# A nanobody against a Paenibacillus DUF1722 domain-containing protein

The nanobody covered two adjoining surfaces of its target, a DUF1722 domain-containing protein from Paenibacillus. One was the N-terminal tail, which lay along the binder's framework and CDR3. The other was a helical patch of hydrophobic and polar side chains, met mainly by CDR1 and CDR2. All structures and binding outcomes described here came from computational prediction, not measurement.

Target sequence: MNQAPQAIPSHLINDRYWKGTLHLFLNHGKLSRFLTDDFIDLQSARIAGDKLKRISAPWSQSEKFLLNLALHLFNERHKVNLSDMDYLDPHNKALAFEALRLRFG

Starting binder sequence: QVQLQESGGGLVQPGGSLRLSCAASGFTINDAYLSWVRQAPGEGREWVSSIVAKFNIKFYAKSVKGRFTIARDNVKNTLYLLMDSLKSDDTAVYYCAKLAEIFDFRNASWGQGTQVTVSS

A model of the two together, with the target as the first chain:
């Protein structure tokens, strides 16, 4: 199927810790480039969070915030500052709110 | 028995809009993973949009993002594709599909398709 993303096991898309994180990785232009086996192992249900944070060092503040949010929703040891939502344009802010709704709603 | 019936296609000028419908029977769309896929003459099938209906999680191909909207009506058990700012490249037969897993088309249930033609 041309242009389709990688198939996602239903137990992950239904999982409260994964669905918000997957929403961000699937729908954000920068993050979607890292939805690959090198960073996100869908079979073992693992995310290379520390590797992603190292690679994100030169990213914009909005991109770093969305990565940190995606990682936080999956594993709370990754912290976020909600005031950093001020760096988000309307599209990215809507992505962040939807990810929060999926995780906590 | 799972059945999907597309409708709403037609001839439209560039910049125009259409709403496609996919009436579903034999299953409840809110419990399903659903997709729109298109096929232009002589080409392979191209993914357009998907929804995880239970959670209202929506996905779009890069070529249609910002122009197309996937939606559903649980009462009518119907999936929609709202297409705006149509271009000649959007000319294709549009199919809806029910998937067992999101983005896994290997065992999908398909409708018959509806033709969309964008030309001046």
């Amino acid at each position: 199927m041309n242009q389709a993303p990688q198939a996602i096991p239903s137990h992950l898309i239904n999982d409260r810790y994964w669905k918000g994180t997957l929403h961000l990785f699937l729908n954000h232009g920068k993050l979607s480039r890292f939805l690959t086996d090198d960073f996100i192992d869908l079979q073992s249900a693992r995310i290379a969070g520390d590797k992603l944070k190292r690679i994100s060092a030169p990213w914009s503040q909005s991109e770093k915030f969305l990565l940190n949010l995606a990682l936080h929703l999956f594993n709370e040891r990754h912290k976020v500052n909600l005031s950093d939502m001020d760096y988000l344009d309307p599209h990215n802010k809507a992505l962040a709110f939807e990810a929060l709704r999926l995780r906590f709603g | 028995q799972v059945q999907l019936q597309e409708s709403g296609g037609g001839l439209v000028q560039p910049g125009g809009s259409l709403r496609l419908s996919c009436a579903a029977s034999g299953f409840t769309i809110n419990d399903a993973y659903l997709s729109w896929v298109r096929q232009a003459p002589g080409e392979g099938r191209e993914w357009v949009s998907s929804i995880v209906a239970k959670f209202n999680i929506k996905f779009y191909a890069k070529s249609v993002k910002g122009r197309f909207t996937i939606a559903r009506d649980n009462v009518k058990n119907t999936l929609y594709l709202l297409m705006d700012s149509l271009k000649s490249d959007d000319t294709a037969v549009y199919y809806c599909a029910k998937l067992a897993e999101i983005f896994d088309f290997r065992n999908a249930s398909w409708g018959q398709g509806t033709q969309v033609t964008v030309s001046s």

Numbering runs sequentially along each chain, without an antibody scheme. Every mutation was in the binder, and each variant was built on and compared with the reference, the best design up to that point.

## CDR3 along the target's tail

The first variant carried p.Ile102Phe. The original isoleucine rested against target Ile8, and their backbones shared a hydrogen bond. The predicted effect on binding was unfavorable. No reliable bound structure emerged, but a bulky ring may have disturbed the close approach that backbone pairing requires.

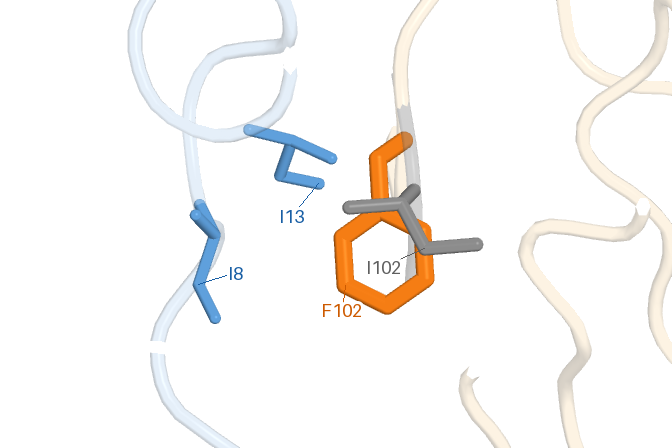
Binder p.Ile102Phe is shown with the old side chain in gray, the new one in orange, and target Ile8 and Ile13 in blue. Each close-up shows one of several predicted models, with close polar atoms joined by dashes; the text counts only contacts that most of the models share.

Next, p.Ile102Tyr replaced the same partner of target Ile8 with a hydroxyl-bearing ring. This variant was expected to bind less readily. Its placement was also uncertain, and the two results suggested that the site suited a branched aliphatic side chain better than an aromatic one.

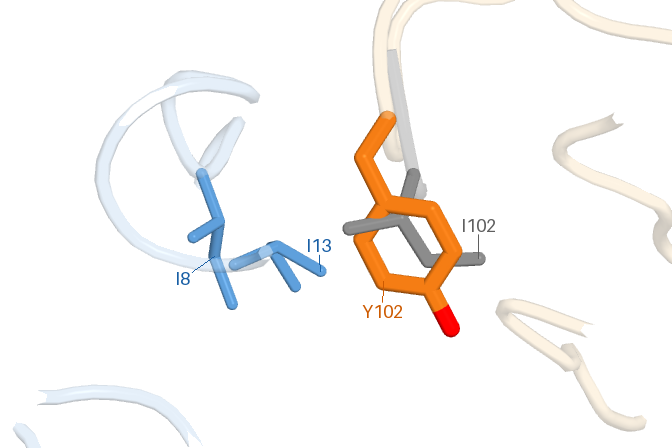
Binder p.Ile102Tyr is shown with target Ile8 and Ile13.

The mutation p.Asp104Trp put a large indole where aspartate had grazed target Ala7. Predicted binding worsened. The new contacts could not be established, though tryptophan may have been too large here, or aspartate may have helped shape the loop.

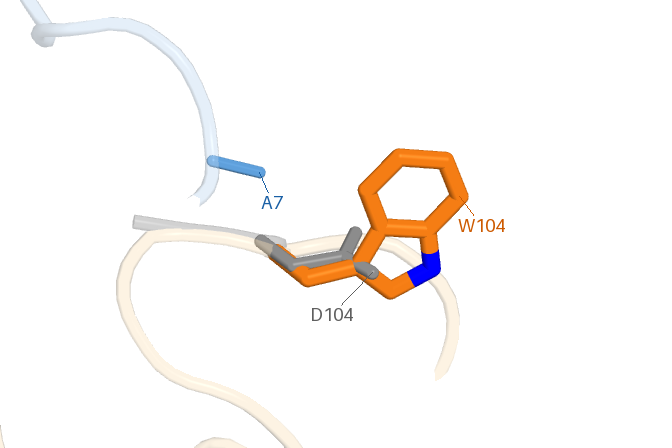
Binder p.Asp104Trp is overlaid on the earlier design's pose beside target Ala7.

With p.Ala100Lys, a long, positively charged side chain replaced an alanine that had no consistent target contact. The computed effect was favorable, and this variant became the reference. Lysine made no consistent contact either, so the contacts did not explain the gain.

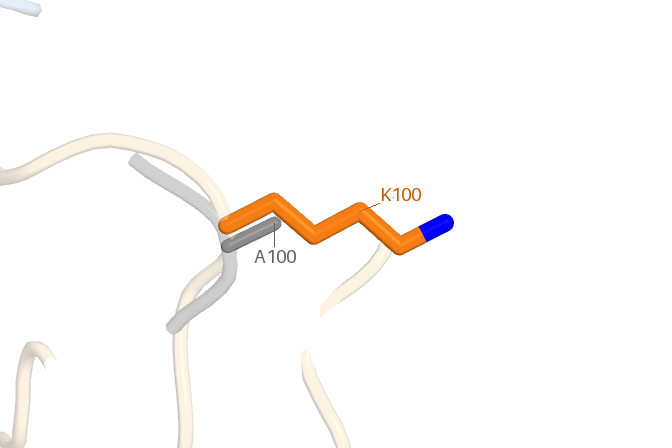
Binder p.Ala100Lys is shown with no target residue near enough to draw.

The mutation p.Phe105Leu removed a ring that lay against target Met1. The binder was predicted to bind far less readily, and it had no dependable placement. Binder Val37, Trp47 and Trp110 also surrounded that methionine, so leucine probably left a hydrophobic pocket incomplete.

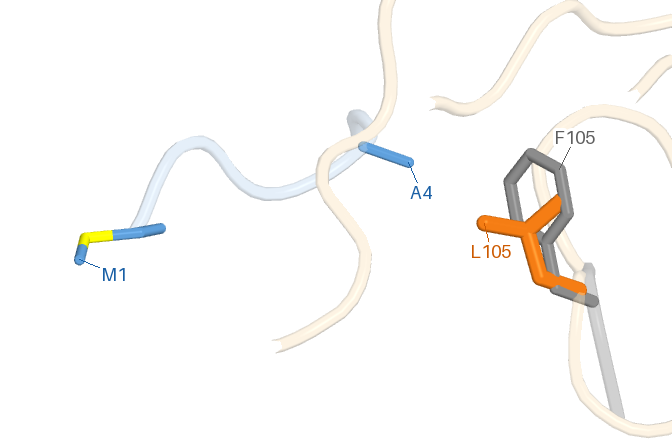
Binder p.Phe105Leu is shown with target Met1 and Ala4.

The mutation p.Ile102Phe was then tried in the binder carrying Lys100, where isoleucine still paired with target Ile8. Modelled binding worsened. The complex was again uncertain, and the nearby lysine apparently did not make a ring acceptable.

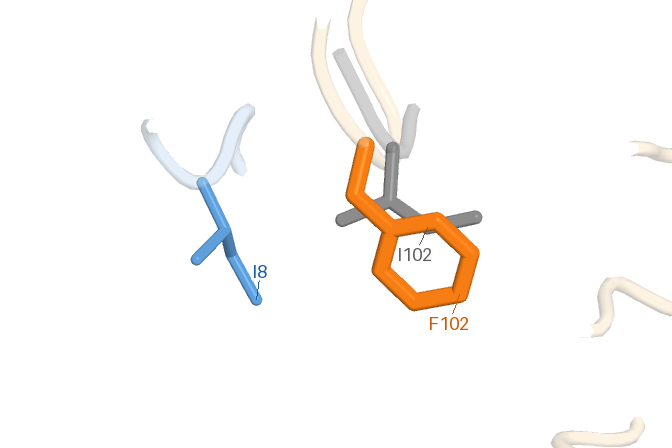
Binder p.Ile102Phe is shown beside target Ile8.

## CDR2 and CDR3 around the helical patch

In CDR2, p.Lys58Thr shortened and neutralized a residue that lightly touched target Asn27. Its predicted effect was unfavorable. No trustworthy arrangement emerged, and so faint an original contact did little to explain the loss.

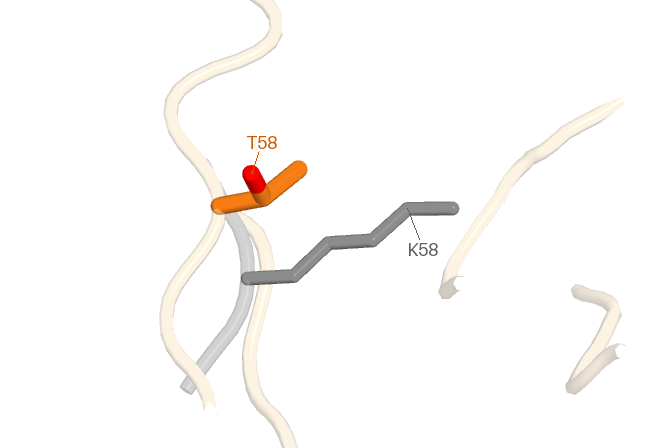
Binder p.Lys58Thr is shown with no target residue within drawing range.

In CDR3, p.Phe103Tyr added a hydroxyl to a ring nestled among target Pro5, Gln6, Ile8 and Leu26. The variant was expected to bind much less readily. Its contacts were unresolved, but burying a polar group in these largely hydrophobic surroundings was a plausible cost.

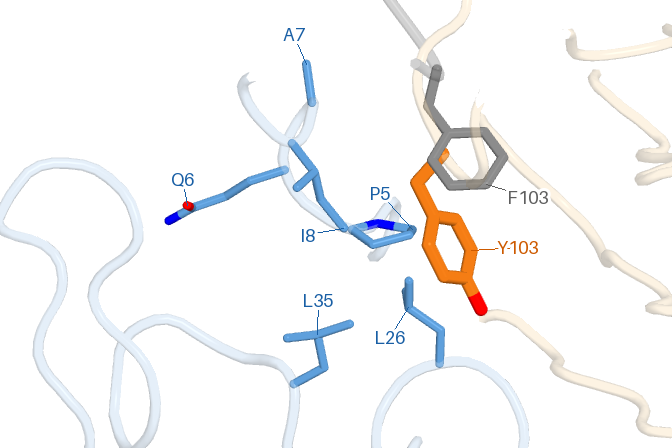
Binder p.Phe103Tyr is shown among target Pro5, Gln6, Ala7, Ile8, Leu26 and Leu35.

The CDR2 mutation p.Phe55His changed a residue that leaned on target Asn14 and made a backbone hydrogen bond to target Arg101. Predicted binding improved, and the mutation joined the reference. Histidine kept both contacts, added a hydrogen bond to target Asn14 and reached target Lys19, so a polar ring seemed to suit these polar neighbors.

Elsewhere, binder Tyr33 gained a hydrogen bond to target Ser10, and binder Ile57 met target Ile13. Binder Glu46 lost a hydrogen bond to target Gln3, while binder Glu101 lost its packing against target Pro9 and its bond to the backbone of target Ser10.

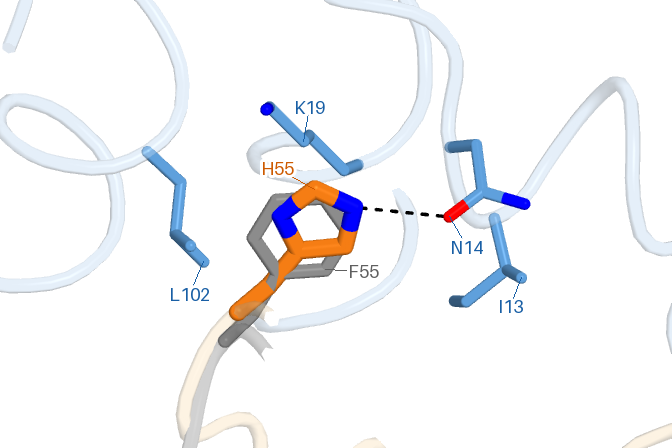
Binder p.Phe55His is shown with target Ile13, Asn14, Lys19 and Leu102.

One position earlier, p.Lys54Asn exchanged a lysine that brushed target Asn14 for a shorter, neutral amide. The computed effect was strongly unfavorable, and the binder could not be placed reliably. The marginal contact did not account for so large a loss, although charge or loop shape may have mattered.

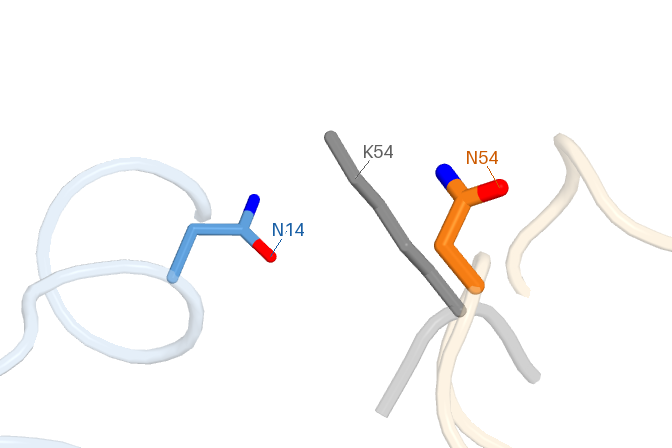
Binder p.Lys54Asn is shown beside target Asn14.

## CDR3 from the target's N terminus to its first helix

The mutation p.Phe105Leu returned in the binder carrying His55, where phenylalanine still contacted target Met1. This variant was predicted to bind far less readily. Although its geometry was uncertain, the repeated result supported a need for the broad aromatic face, which generally packs well against methionine.

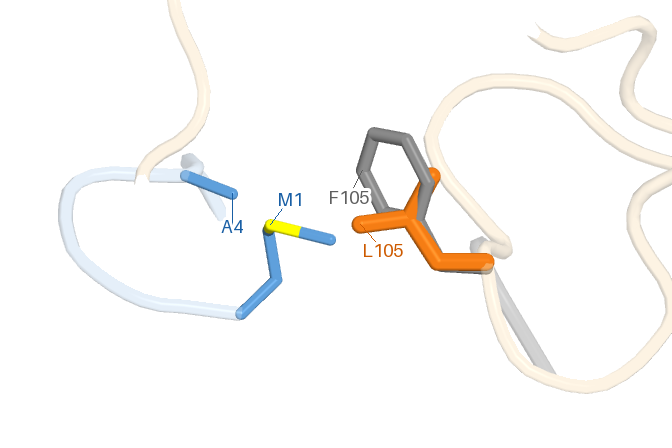
Binder p.Phe105Leu is overlaid on the earlier design's pose with target Met1 and Ala4.

With p.Lys100Leu, a hydrophobic side chain replaced the lysine, which by now skimmed target Ser10. Modelled binding worsened sharply, leaving no credible complex. Lysine had thus outranked both alanine and leucine, perhaps through charge or compatibility with solvent, since direct contact explained little.

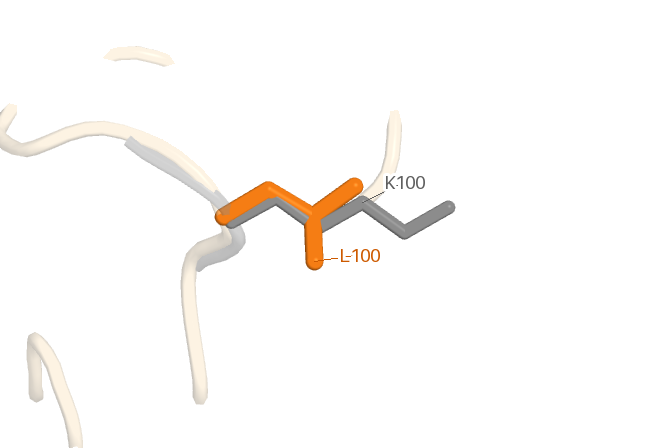
Binder p.Lys100Leu is shown with no target residue close enough to include.

The mutation p.Phe103Tyr was also revisited, with phenylalanine still against target Pro5, Gln6, Ile8 and Leu26. The predicted effect was strongly unfavorable. New contacts again could not be assigned, but the site appeared to reject the hydroxyl in both backgrounds.

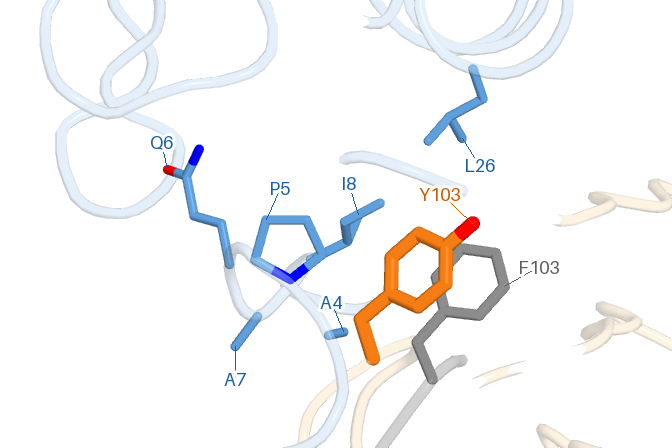
Binder p.Phe103Tyr is shown among target Ala4, Pro5, Gln6, Ala7, Ile8 and Leu26.

The charge reversal p.Glu101Arg altered a residue in only glancing contact with target Ile8, Pro9 and Ser10. The binder was expected to engage the target much less readily, and its position was unresolved. Target Ser10 lay at the start of a helix, where negative charge is generally welcome, so arginine may have been mismatched in charge as well as size.

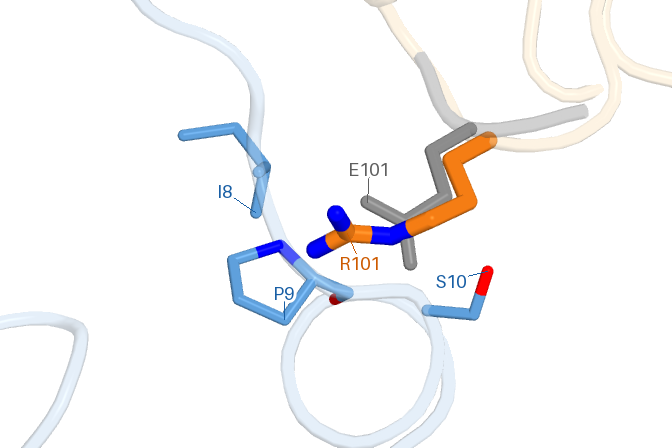
Binder p.Glu101Arg is overlaid on the earlier design's pose with target Ile8, Pro9 and Ser10.

## CDR2 against the target's helices

The mutation p.Phe59Leu replaced a ring resting on target Leu26 with a smaller aliphatic group. Predicted binding held about level, and the reference was unchanged. Leucine kept that contact, suggesting the ring was dispensable, but packing was lost between binder Phe103 and target Leu26, and between binder Asp104 and target Ala7.

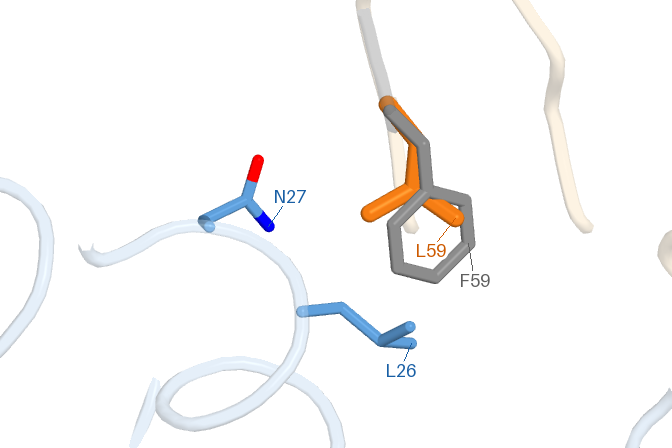
Binder p.Phe59Leu is shown with target Leu26 and Asn27.

With p.Asn56Asp, a negative charge entered where asparagine had just reached target Glu98 and Arg101. The computed effect was favorable, and the mutation was carried forward. Aspartate touched the same pair only lightly. Attraction to the arginine may have helped, but with the glutamate also near, the contacts gave no clear explanation.

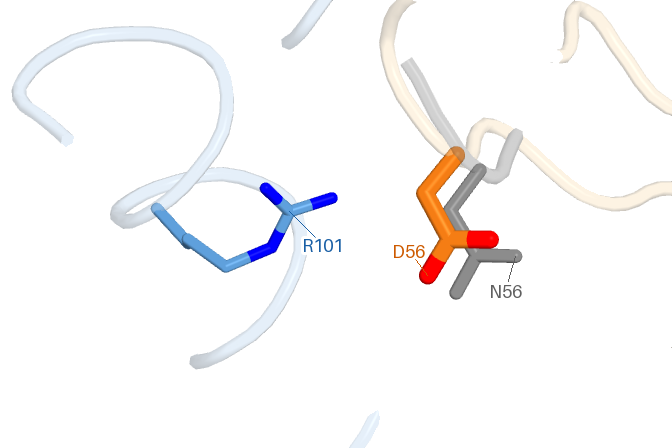
Binder p.Asn56Asp is shown beside target Arg101.

The mutation p.Phe59Val put a short, branched side chain in place of the ring on target Leu26. This variant was predicted to bind far more readily and became the reference. Valine preserved the contact, and binder Val52 now met target Ile13. Since leucine had made little difference, valine's more compact shape or its preference for strands may have let CDR2 settle closer.

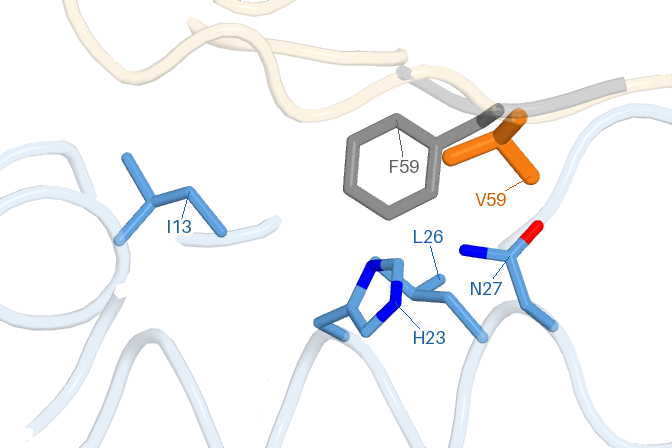
Binder p.Phe59Val is shown with target Ile13, His23, Leu26 and Asn27.

## The interface as a whole

The best design combined p.Phe55His, p.Asn56Asp, p.Phe59Val and p.Ala100Lys. It ranked far above the start in predicted binding, and its interface was modelled with confidence.

Final binder sequence: QVQLQESGGGLVQPGGSLRLSCAASGFTINDAYLSWVRQAPGEGREWVSSIVAKHDIKVYAKSVKGRFTIARDNVKNTLYLLMDSLKSDDTAVYYCAKLKEIFDFRNASWGQGTQVTVSS

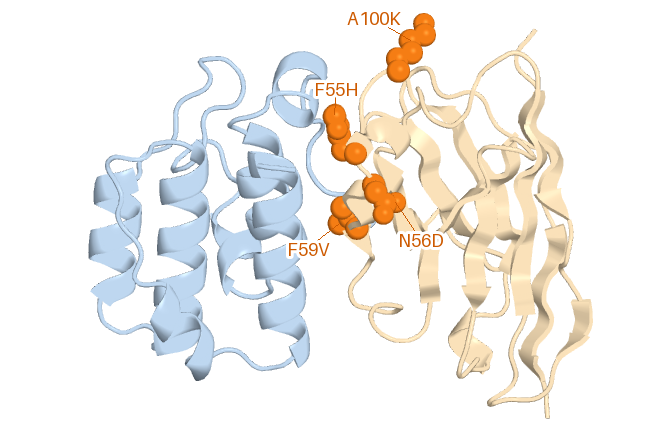
The final complex is shown with the target in pale blue, the binder in pale orange, and side chains that differ from the start as orange spheres.

Along the tail, the predictions favored a close hydrophobic fit combined with backbone pairing. Binder Val37, Arg45, Trp47, Phe105 and Trp110 surrounded target Met1, binder Ile102 paired with target Ile8, and binder Phe103 bridged the tail and target Leu26.

On the helices, they favored polar rings and compact hydrophobic groups. Binder Tyr33 formed hydrogen bonds with target Ser10 and Asn14, as binder His55 did with target Asn14 and Lys19. Binder Val52 and Ile57 covered target Ile13, and binder Val59 met target Leu26.

The predictions also favored the binder's charged Lys54, Asp56, Lys58, Lys100, Glu101 and Asp104 over the alternatives tried, so light contact did not mean a position was free to vary. At the binder's closely packed positions, they argued against an aromatic ring at 102, a hydroxyl on the ring at 103, and leucine in place of the ring at 105.